Biochemist: A tryptophan juts from a helix at this site on the target, a Paenibacillus tRNA nuclease CdiA C-terminal domain-containing protein.

The target sequence is: MMISSLKWSQIVAGIGMVTGSMKSGKGPYKGRGTSAALDKVKQTIRDAKAKREQAGKSGKGTGEVNKPNLYDKAGNYTGGRTQKELDDLARDPASNGKIEPKNIREREVGLAVEERGQLGKLVRDPQAENGAEFIDTYSGLKWDVKSFESYPSGDNGIPITNPKKGAFTIKQGMKKLQKEFDNGNNVIIDTRKMEPEHVKQLKKAIDEEGVTDKIIWYP

The starting minibinder, two helices joined by a loop, is: SIEELKEEIKHLKKLLEDLIKMKRILRKRGDDSPQFQRDMETIRELIVDLAELIQMTQEELRRAQQ

Here is the predicted structure of the unmutated complex.
Amino acid sequence: MMISSLKWSQIVAGIGMVTGSMKSGKGPYKGRGTSAALDKVKQTIRDAKAKREQAGKSGKGTGEVNKPNLYDKAGNYTGGRTQKELDDLARDPASNGKIEPKNIREREVGLAVEERGQLGKLVRDPQAENGAEFIDTYSGLKWDVKSFESYPSGDNGIPITNPKKGAFTIKQGMKKLQKEFDNGNNVIIDTRKMEPEHVKQLKKAIDEEGVTDKIIWYP
Amino acid sequence: SIEELKEEIKHLKKLLEDLIKMKRILRKRGDDSPQFQRDMETIRELIVDLAELIQMTQEELRRAQQ
């Protein structure tokens, strides 16, 4: 099997072009170009793996202990952690060792930021009172996860979009962020339950306050 | 050759970064269509396969340097 530097460069360029076209996603998802590019990547990886397997069978020394894959079998990023390490990453020191659904969601957010290279390898912050969720072991900085919601949930989990109270305000958002900054924590903001306009307004407020460097946005 | 292996690893790592970026962009967009879900699953599968390929290629480089 022959995989040239030019072939890989063409594959990378193809993915880059498709990714660039996605940013103005107006209307329904149109995946035809994306699927074609992914199929080319898939075939090229298969061919390259077959070549590497043949090279390994040539009897030239076996590899030493393989480093852990950064992904589990389902394709979820783990950073090469064992299940115990993943549990520890989600375990809230203030909750006597319990792992709640909120903690699992926070771990998902932290791992996604780690996967994309925006933070180094994360560990759980052991500080219970006024601590963060994570410590970035490369920088030593602490990162709290905040999941802001534009509207409170109704009786059946459907957001109340015209509530008498409980709707997100920029003032409340900034107050919660400042409390974390005062505790020495930077913040990863999980925006999945925020209206786009609230996200835009919060970003503007953060920029005007001059604390953009203390914020990571998720997704 | 050793130089060819080093260059290939460089390209593979770039491709991995780009697939992770594509996953992030699609996640921000979101969509309920079956094609969108299929593409997301394909990206996850490719990331796993690519990470394995990088490890295999790094191992081959290490053997060549002995």

Structural biologist: Every structure and every shift in binding here is computed rather than measured. Each variant is made from, and compared with, the best design so far, the incumbent.

Biochemist: Is predicted binding gained or reduced with the binder swaps E8V/H11S/M22W/R24W?

Structural biologist: Reduced, so the incumbent stays. E8V gives up a hydrogen bond to that tryptophan, target W8, and a salt bridge to target R52. H11S loses target S5 and S9, R24W loses steady contact, and M22W reaches target T34 and L38 in a shifted pose. No single swap can be blamed.

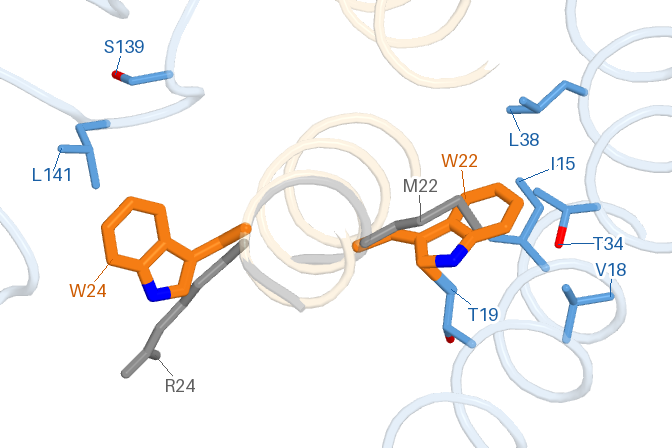
M22W and R24W, old side chains gray and new orange, with target residues including I15, T34, L38 and S139 in blue. The close-ups each come from a single predicted structure, whose polar contacts are dashed; some don't hold up in repeat predictions, and the text doesn't count them.

Biochemist: True or false: L12Q/K23A/Q55W changes predicted binding very little.

Structural biologist: True, and it is not kept. L12Q still touches target W8. K23A loses a salt bridge to target E115, while Q55W trades backbone hydrogen bonds for packing around target R91, R124 and P126 as the pose moves. Gains and losses may cancel.

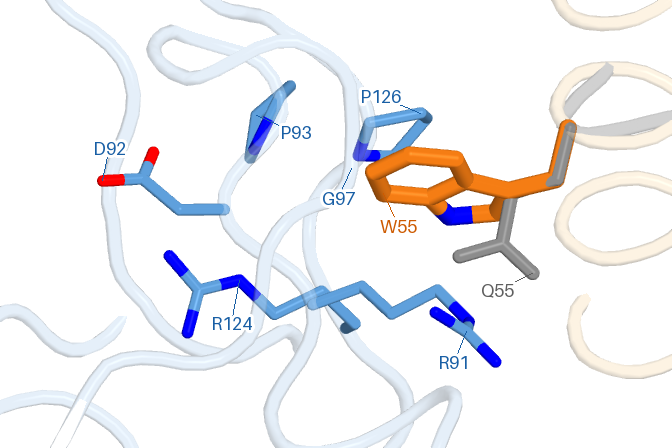
Q55W with target R91, P93, R124 and P126.

Biochemist: Is L50Y likely to hurt the interaction?

Structural biologist: Yes, the predicted loss is large. Binder L50 rests against target I45. Tyrosine adds target V41, but binder E8 loses its hydrogen bond to target W8, and binder L46 leaves target L38. The larger, more polar ring probably crowds this hydrophobic seam.

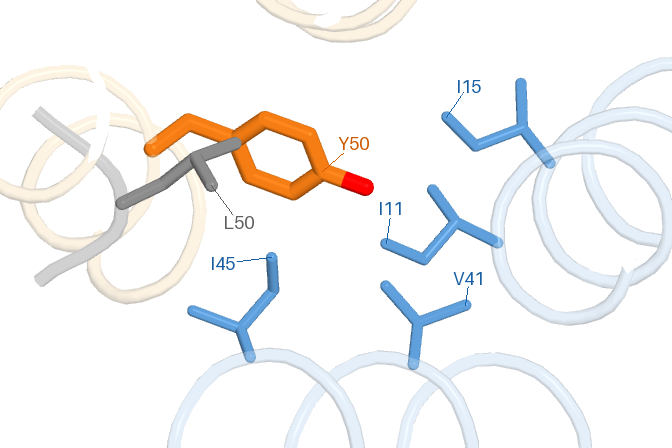
L50Y with target I11, I15, V41 and I45.

Biochemist: Does I25H/Q35N/R63S bind more tightly than the incumbent?

Structural biologist: No, modelled binding is essentially unchanged, so the incumbent holds. I25H keeps target M22 and adds target T19. Q35N stays against target Y29 but loses the hydrogen bond to target S35, and R63S removes only a glancing contact.

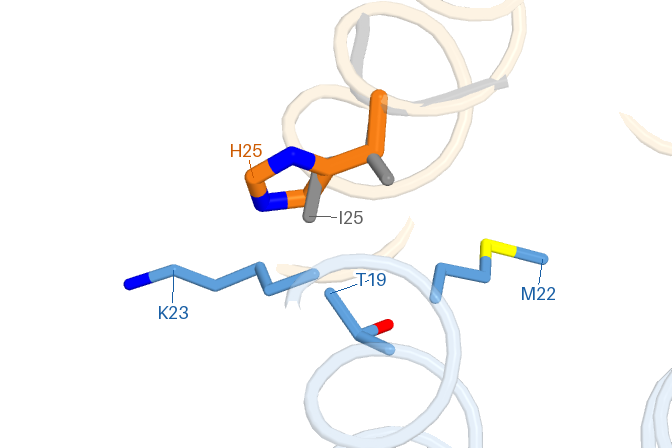
I25H with target T19, M22 and K23.

Biochemist: Is H11F/K21E/I43T expected to increase affinity?

Structural biologist: Yes, an increase is expected, and all three swaps carry forward. H11F loses a hydrogen bond but still lies against target S5, W8 and S9. K21E reverses a charge and forms a salt bridge with target K23, while I43T loosens contact with target L38. A nonpolar ring beside tryptophan and the new charge pair are plausible contributors, though neither is isolated.

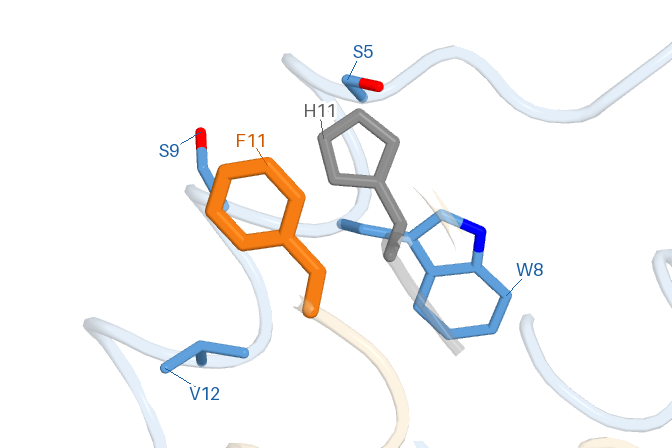
H11F with target S5, W8, S9 and V12.

Biochemist: Is binding gained or reduced with L12Q/D18N/M22L/V48I?

Structural biologist: Gained, by prediction, making this the incumbent. D18N turns a faint contact into a hydrogen bond to the backbone of target V12 and packing against target I15. M22L keeps target I15 and adds T19, withdrawing from target M22, T34 and L38. L12Q retains target W8, and binder position 48 has no steady partner either way. A neutral amide may suit this greasy helix better than a carboxylate, but the credit belongs to the set.

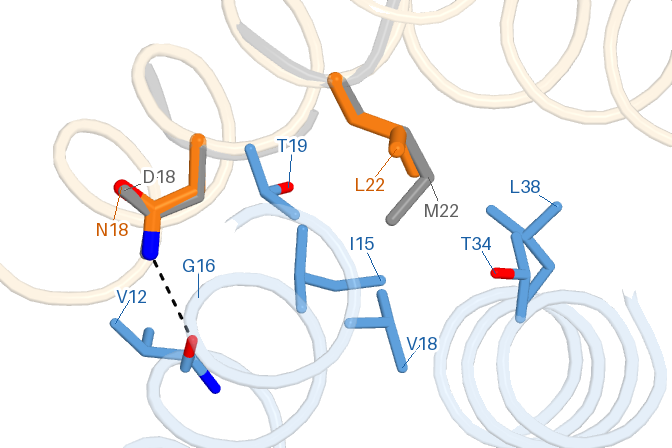
M22L and D18N with target V12, I15, T19 and L38.

Biochemist: True or false: D39L makes little difference to binding.

Structural biologist: False; predicted binding deteriorates. Binder D39, on the second helix, hydrogen-bonds to target Y29 and S35. Leucine still touches both but cannot bond to their hydroxyls, which likely explains the loss. Binder L26 also slips off target Y29.

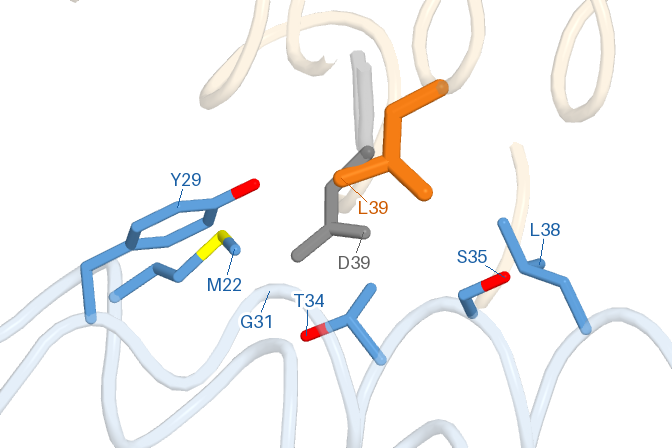
D39L with target Y29, T34, S35 and L38.

Biochemist: Is D49I likely to hurt?

Structural biologist: No, the predicted interaction stays about the same, and the aspartate remains. The swap exchanges a salt bridge and backbone hydrogen bond with target K49 for hydrophobic contact with target I45, apparently an even trade.

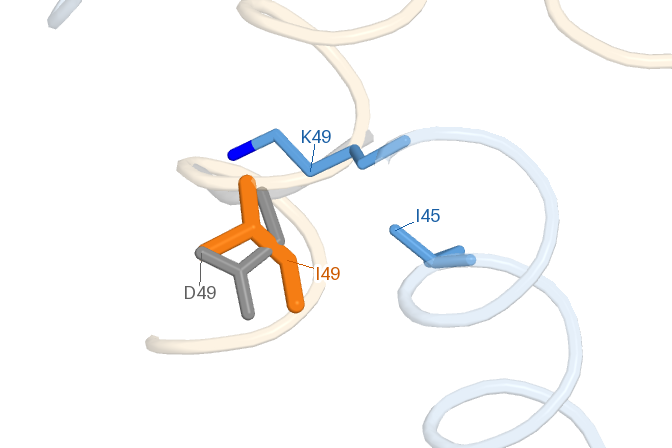
D49I with target I45 and K49.

Biochemist: Does Q12M/K13N/Q55F hold the target more tightly?

Structural biologist: No; computed binding is weaker. Q12M keeps target W8. The other two positions start without steady partners: K13N now grazes target P126, and Q55F settles against target R91, R124 and P126. Binder M56 loses target K49, but the contacts do not clearly explain the decline.

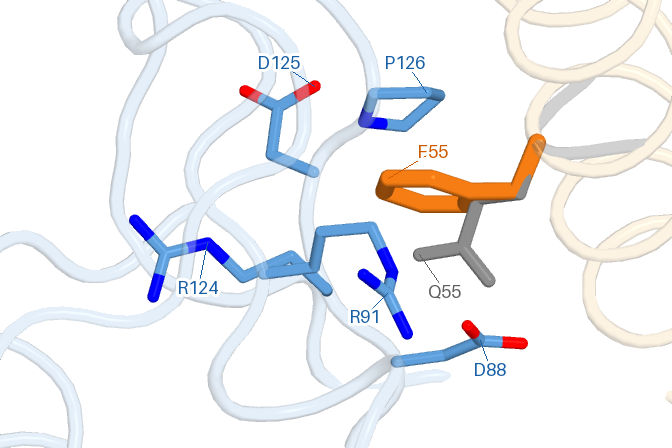
Q55F with target R91, R124 and P126.

Biochemist: Is E7Q/L22Y/L46F expected to raise affinity?

Structural biologist: No; a decrease is expected. L22Y leaves target I15, spreads over target V18 and M22, and hydrogen-bonds to target T34. E7Q and L46F keep their partners. However, binder E8 loses its hydrogen bond to target W8, and binder L15 its packing there, so the bulkier rings may pry the helices apart.

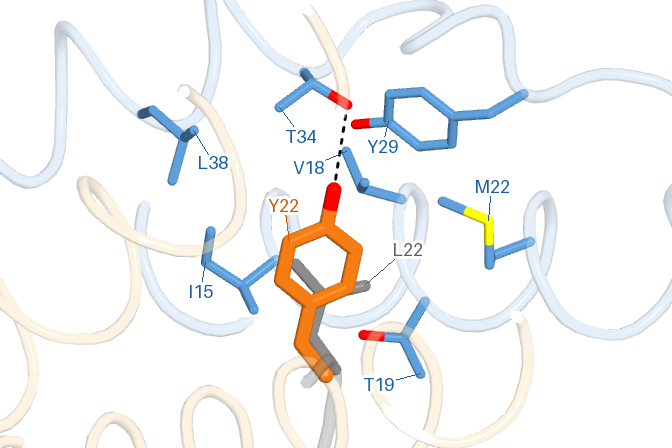
L22Y with target I15, V18, T19, M22 and T34.

Biochemist: Is binding gained or reduced with R62M?

Structural biologist: Neither; the prediction is unchanged, as is the incumbent. Near the binder's C terminus, neither side chain steadily touches the target. Binder T57 loses a hydrogen bond to target R52 at no evident cost.

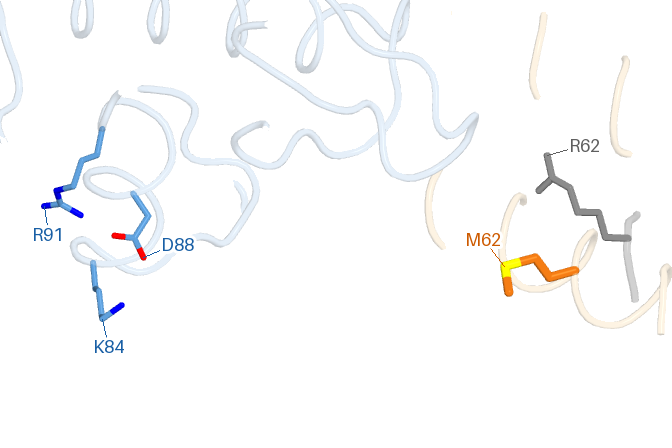
R62M with target K84, D88 and R91.

Biochemist: True or false: Q12Y/Q35L/D39N/I48F hardly alters binding.

Structural biologist: False; modelled binding worsens. Q35L and D39N both lose hydrogen bonds to target S35, although the asparagine still bonds to target Y29. The pose shifts, I48F finds target N69, D72 and K73, and Q12Y stays on target W8 while binder E8 leaves it. This fits a preference for aspartate at binder position 39 without isolating it.

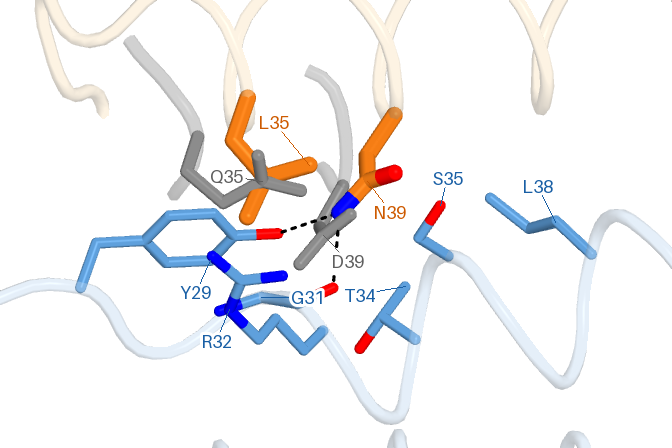
D39N and Q35L with target Y29, G31, R32 and S35.

Biochemist: Is F36I likely to harm the interaction?

Structural biologist: Yes, severely, according to the prediction. Binder F36 sits against target Y29, and with isoleucine no reliable bound arrangement emerges, so there are no new contacts to read. Perhaps a short, branched side chain cannot reach or support that tyrosine.

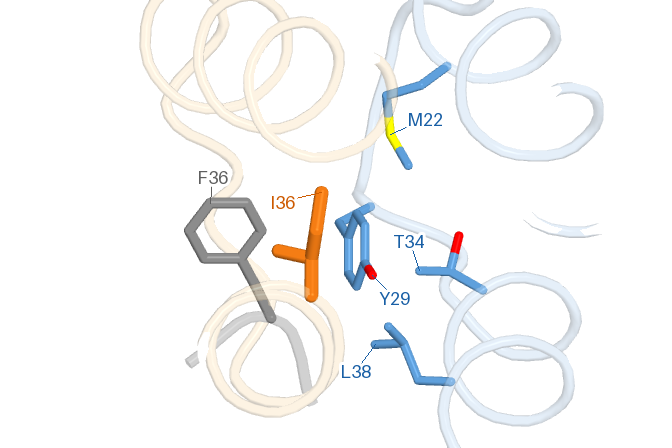
F36I laid onto the earlier pose, with target M22, Y29, T34 and L38.

Biochemist: Does the A51V variant bind more tightly than the incumbent?

Structural biologist: Yes, it is predicted to, and it takes over. Binder A51 has no steady partner, whereas valine reaches V123 on a target strand. Binder L16, K23 and R24 also gain contacts with target P126, Y138 and G140, respectively. A little more hydrophobic bulk seems to seat the binder against this second surface.

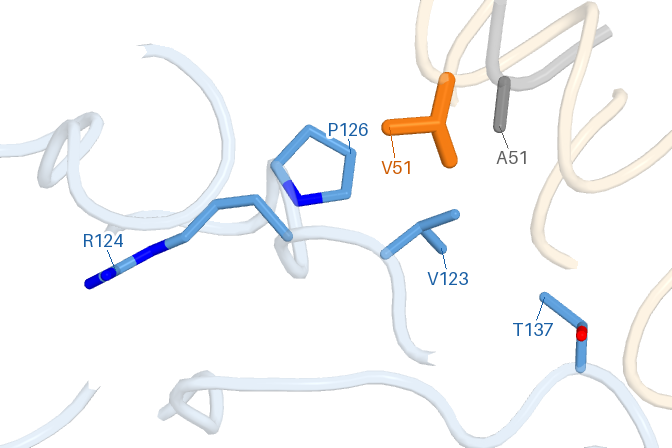
A51V with target V123, R124, P126 and T137.

Biochemist: Should L15Q/E21L/D31L/F36K increase affinity?

Structural biologist: No; it is expected to fall. L15Q puts an amide among target I11, V12 and V41, gaining a backbone hydrogen bond but losing target I15. In the binder's loop, D31L forfeits a hydrogen bond to the backbone of target Y29. F36K still touches that tyrosine, and E21L still touches target T19. Burying a polar group and loosening the grip around the tyrosine could both contribute.

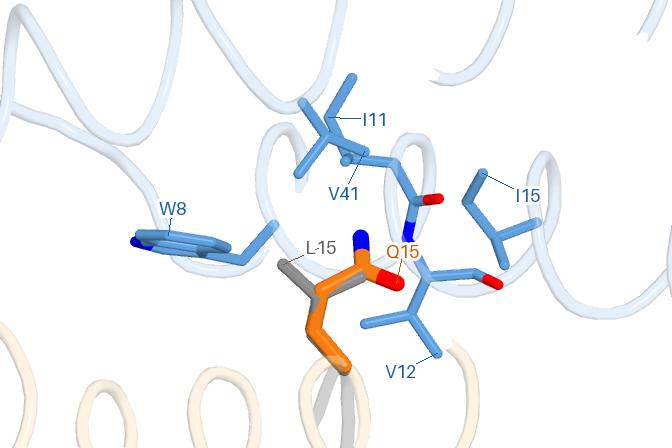
L15Q with target I11, V12, I15 and V41.

Biochemist: Is binding gained or reduced with L19K/R24I/I48V?

Structural biologist: Greatly reduced in the prediction, which cannot place the binder with confidence. In the incumbent, binder L19 meets target I15, binder R24 bonds to the backbone of target G140, and binder I48 covers target V123 and T137. A charge beside target I15 is a reasonable suspect, since earlier designs tolerate valine at position 48, but R24I may matter too.

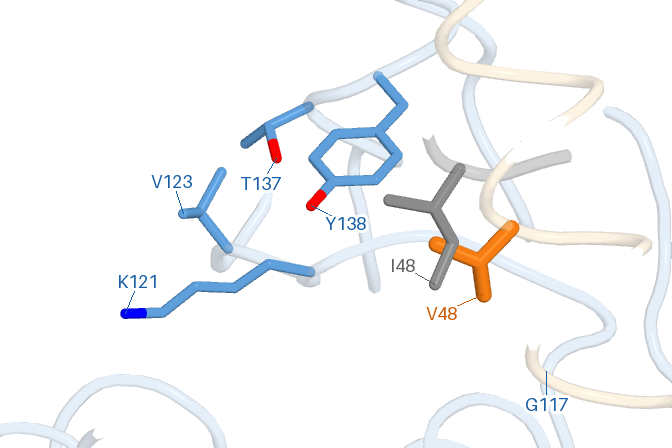
I48V with target K121, V123, T137 and Y138.

Biochemist: True or false: R24K/L26H/R44K/R63K changes binding very little.

Structural biologist: False; predicted binding deteriorates sharply. R24K still touches target G140 but loses the hydrogen bond to its backbone. L26H keeps target M22 but leaves target Y29, whose backbone bond with binder D31 also disappears. R44K retains target T137, and R63K loses only a marginal contact. Disruption at either target loop could be responsible.

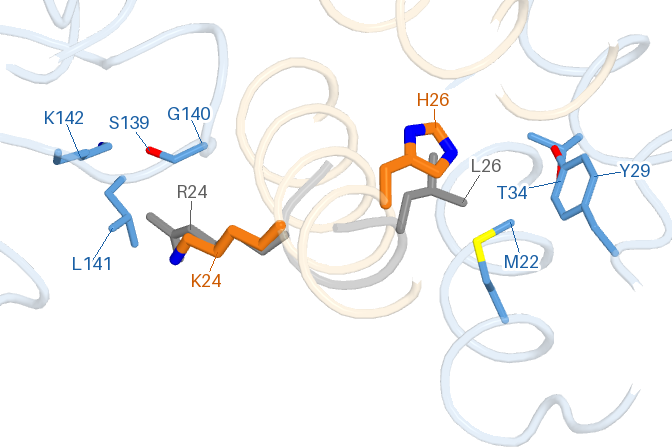
R24K and L26H with target M22, Y29 and G140.

Biochemist: Which design comes out best overall?

Structural biologist: The one carrying H11F/L12Q/D18N/K21E/M22L/I43T/V48I/A51V, with a confidently modelled interface and far better predicted binding than the start.

Its sequence is: SIEELKEEIKFQKKLLENLIELKRILRKRGDDSPQFQRDMETTRELIIDLVELIQMTQEELRRAQQ

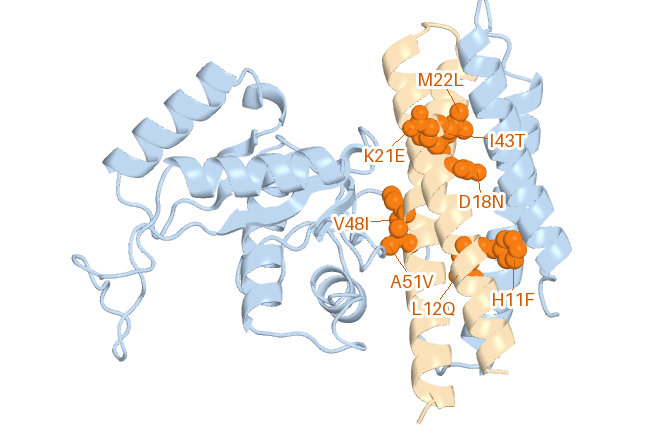
The whole final complex, target pale blue and binder pale orange, with side chains that differ from the start as orange spheres.

Biochemist: What does this target want from a binder?

Structural biologist: The predictions favor aliphatic side chains along the target's helices: binder L15, L19 and L22 against the stretch from target I11 to M22, and binder L46, L50 and L53 against target L38 to K49. Around target Y29 they favor aromatic F36 and hydrogen-bonding D39 on the binder, supported by its L26 and D31. Against target V123 they favor a small hydrophobe, binder V51. Single swaps back the choices at binder positions 36, 39, 50 and 51.

The other preferences are inferred from grouped swaps and contacts: binder E8 and F11 beside target W8, neutral binder N18 at the backbone of target V12, and binder R24 at the backbone of target G140. Binder positions 49 and 62 each tolerate a hydrophobic replacement.

The predictions argue against large rings at binder positions 22 and 50, polar or charged groups at its positions 15, 19 and 26, and giving up the hydrogen bonds around target Y29 and S35.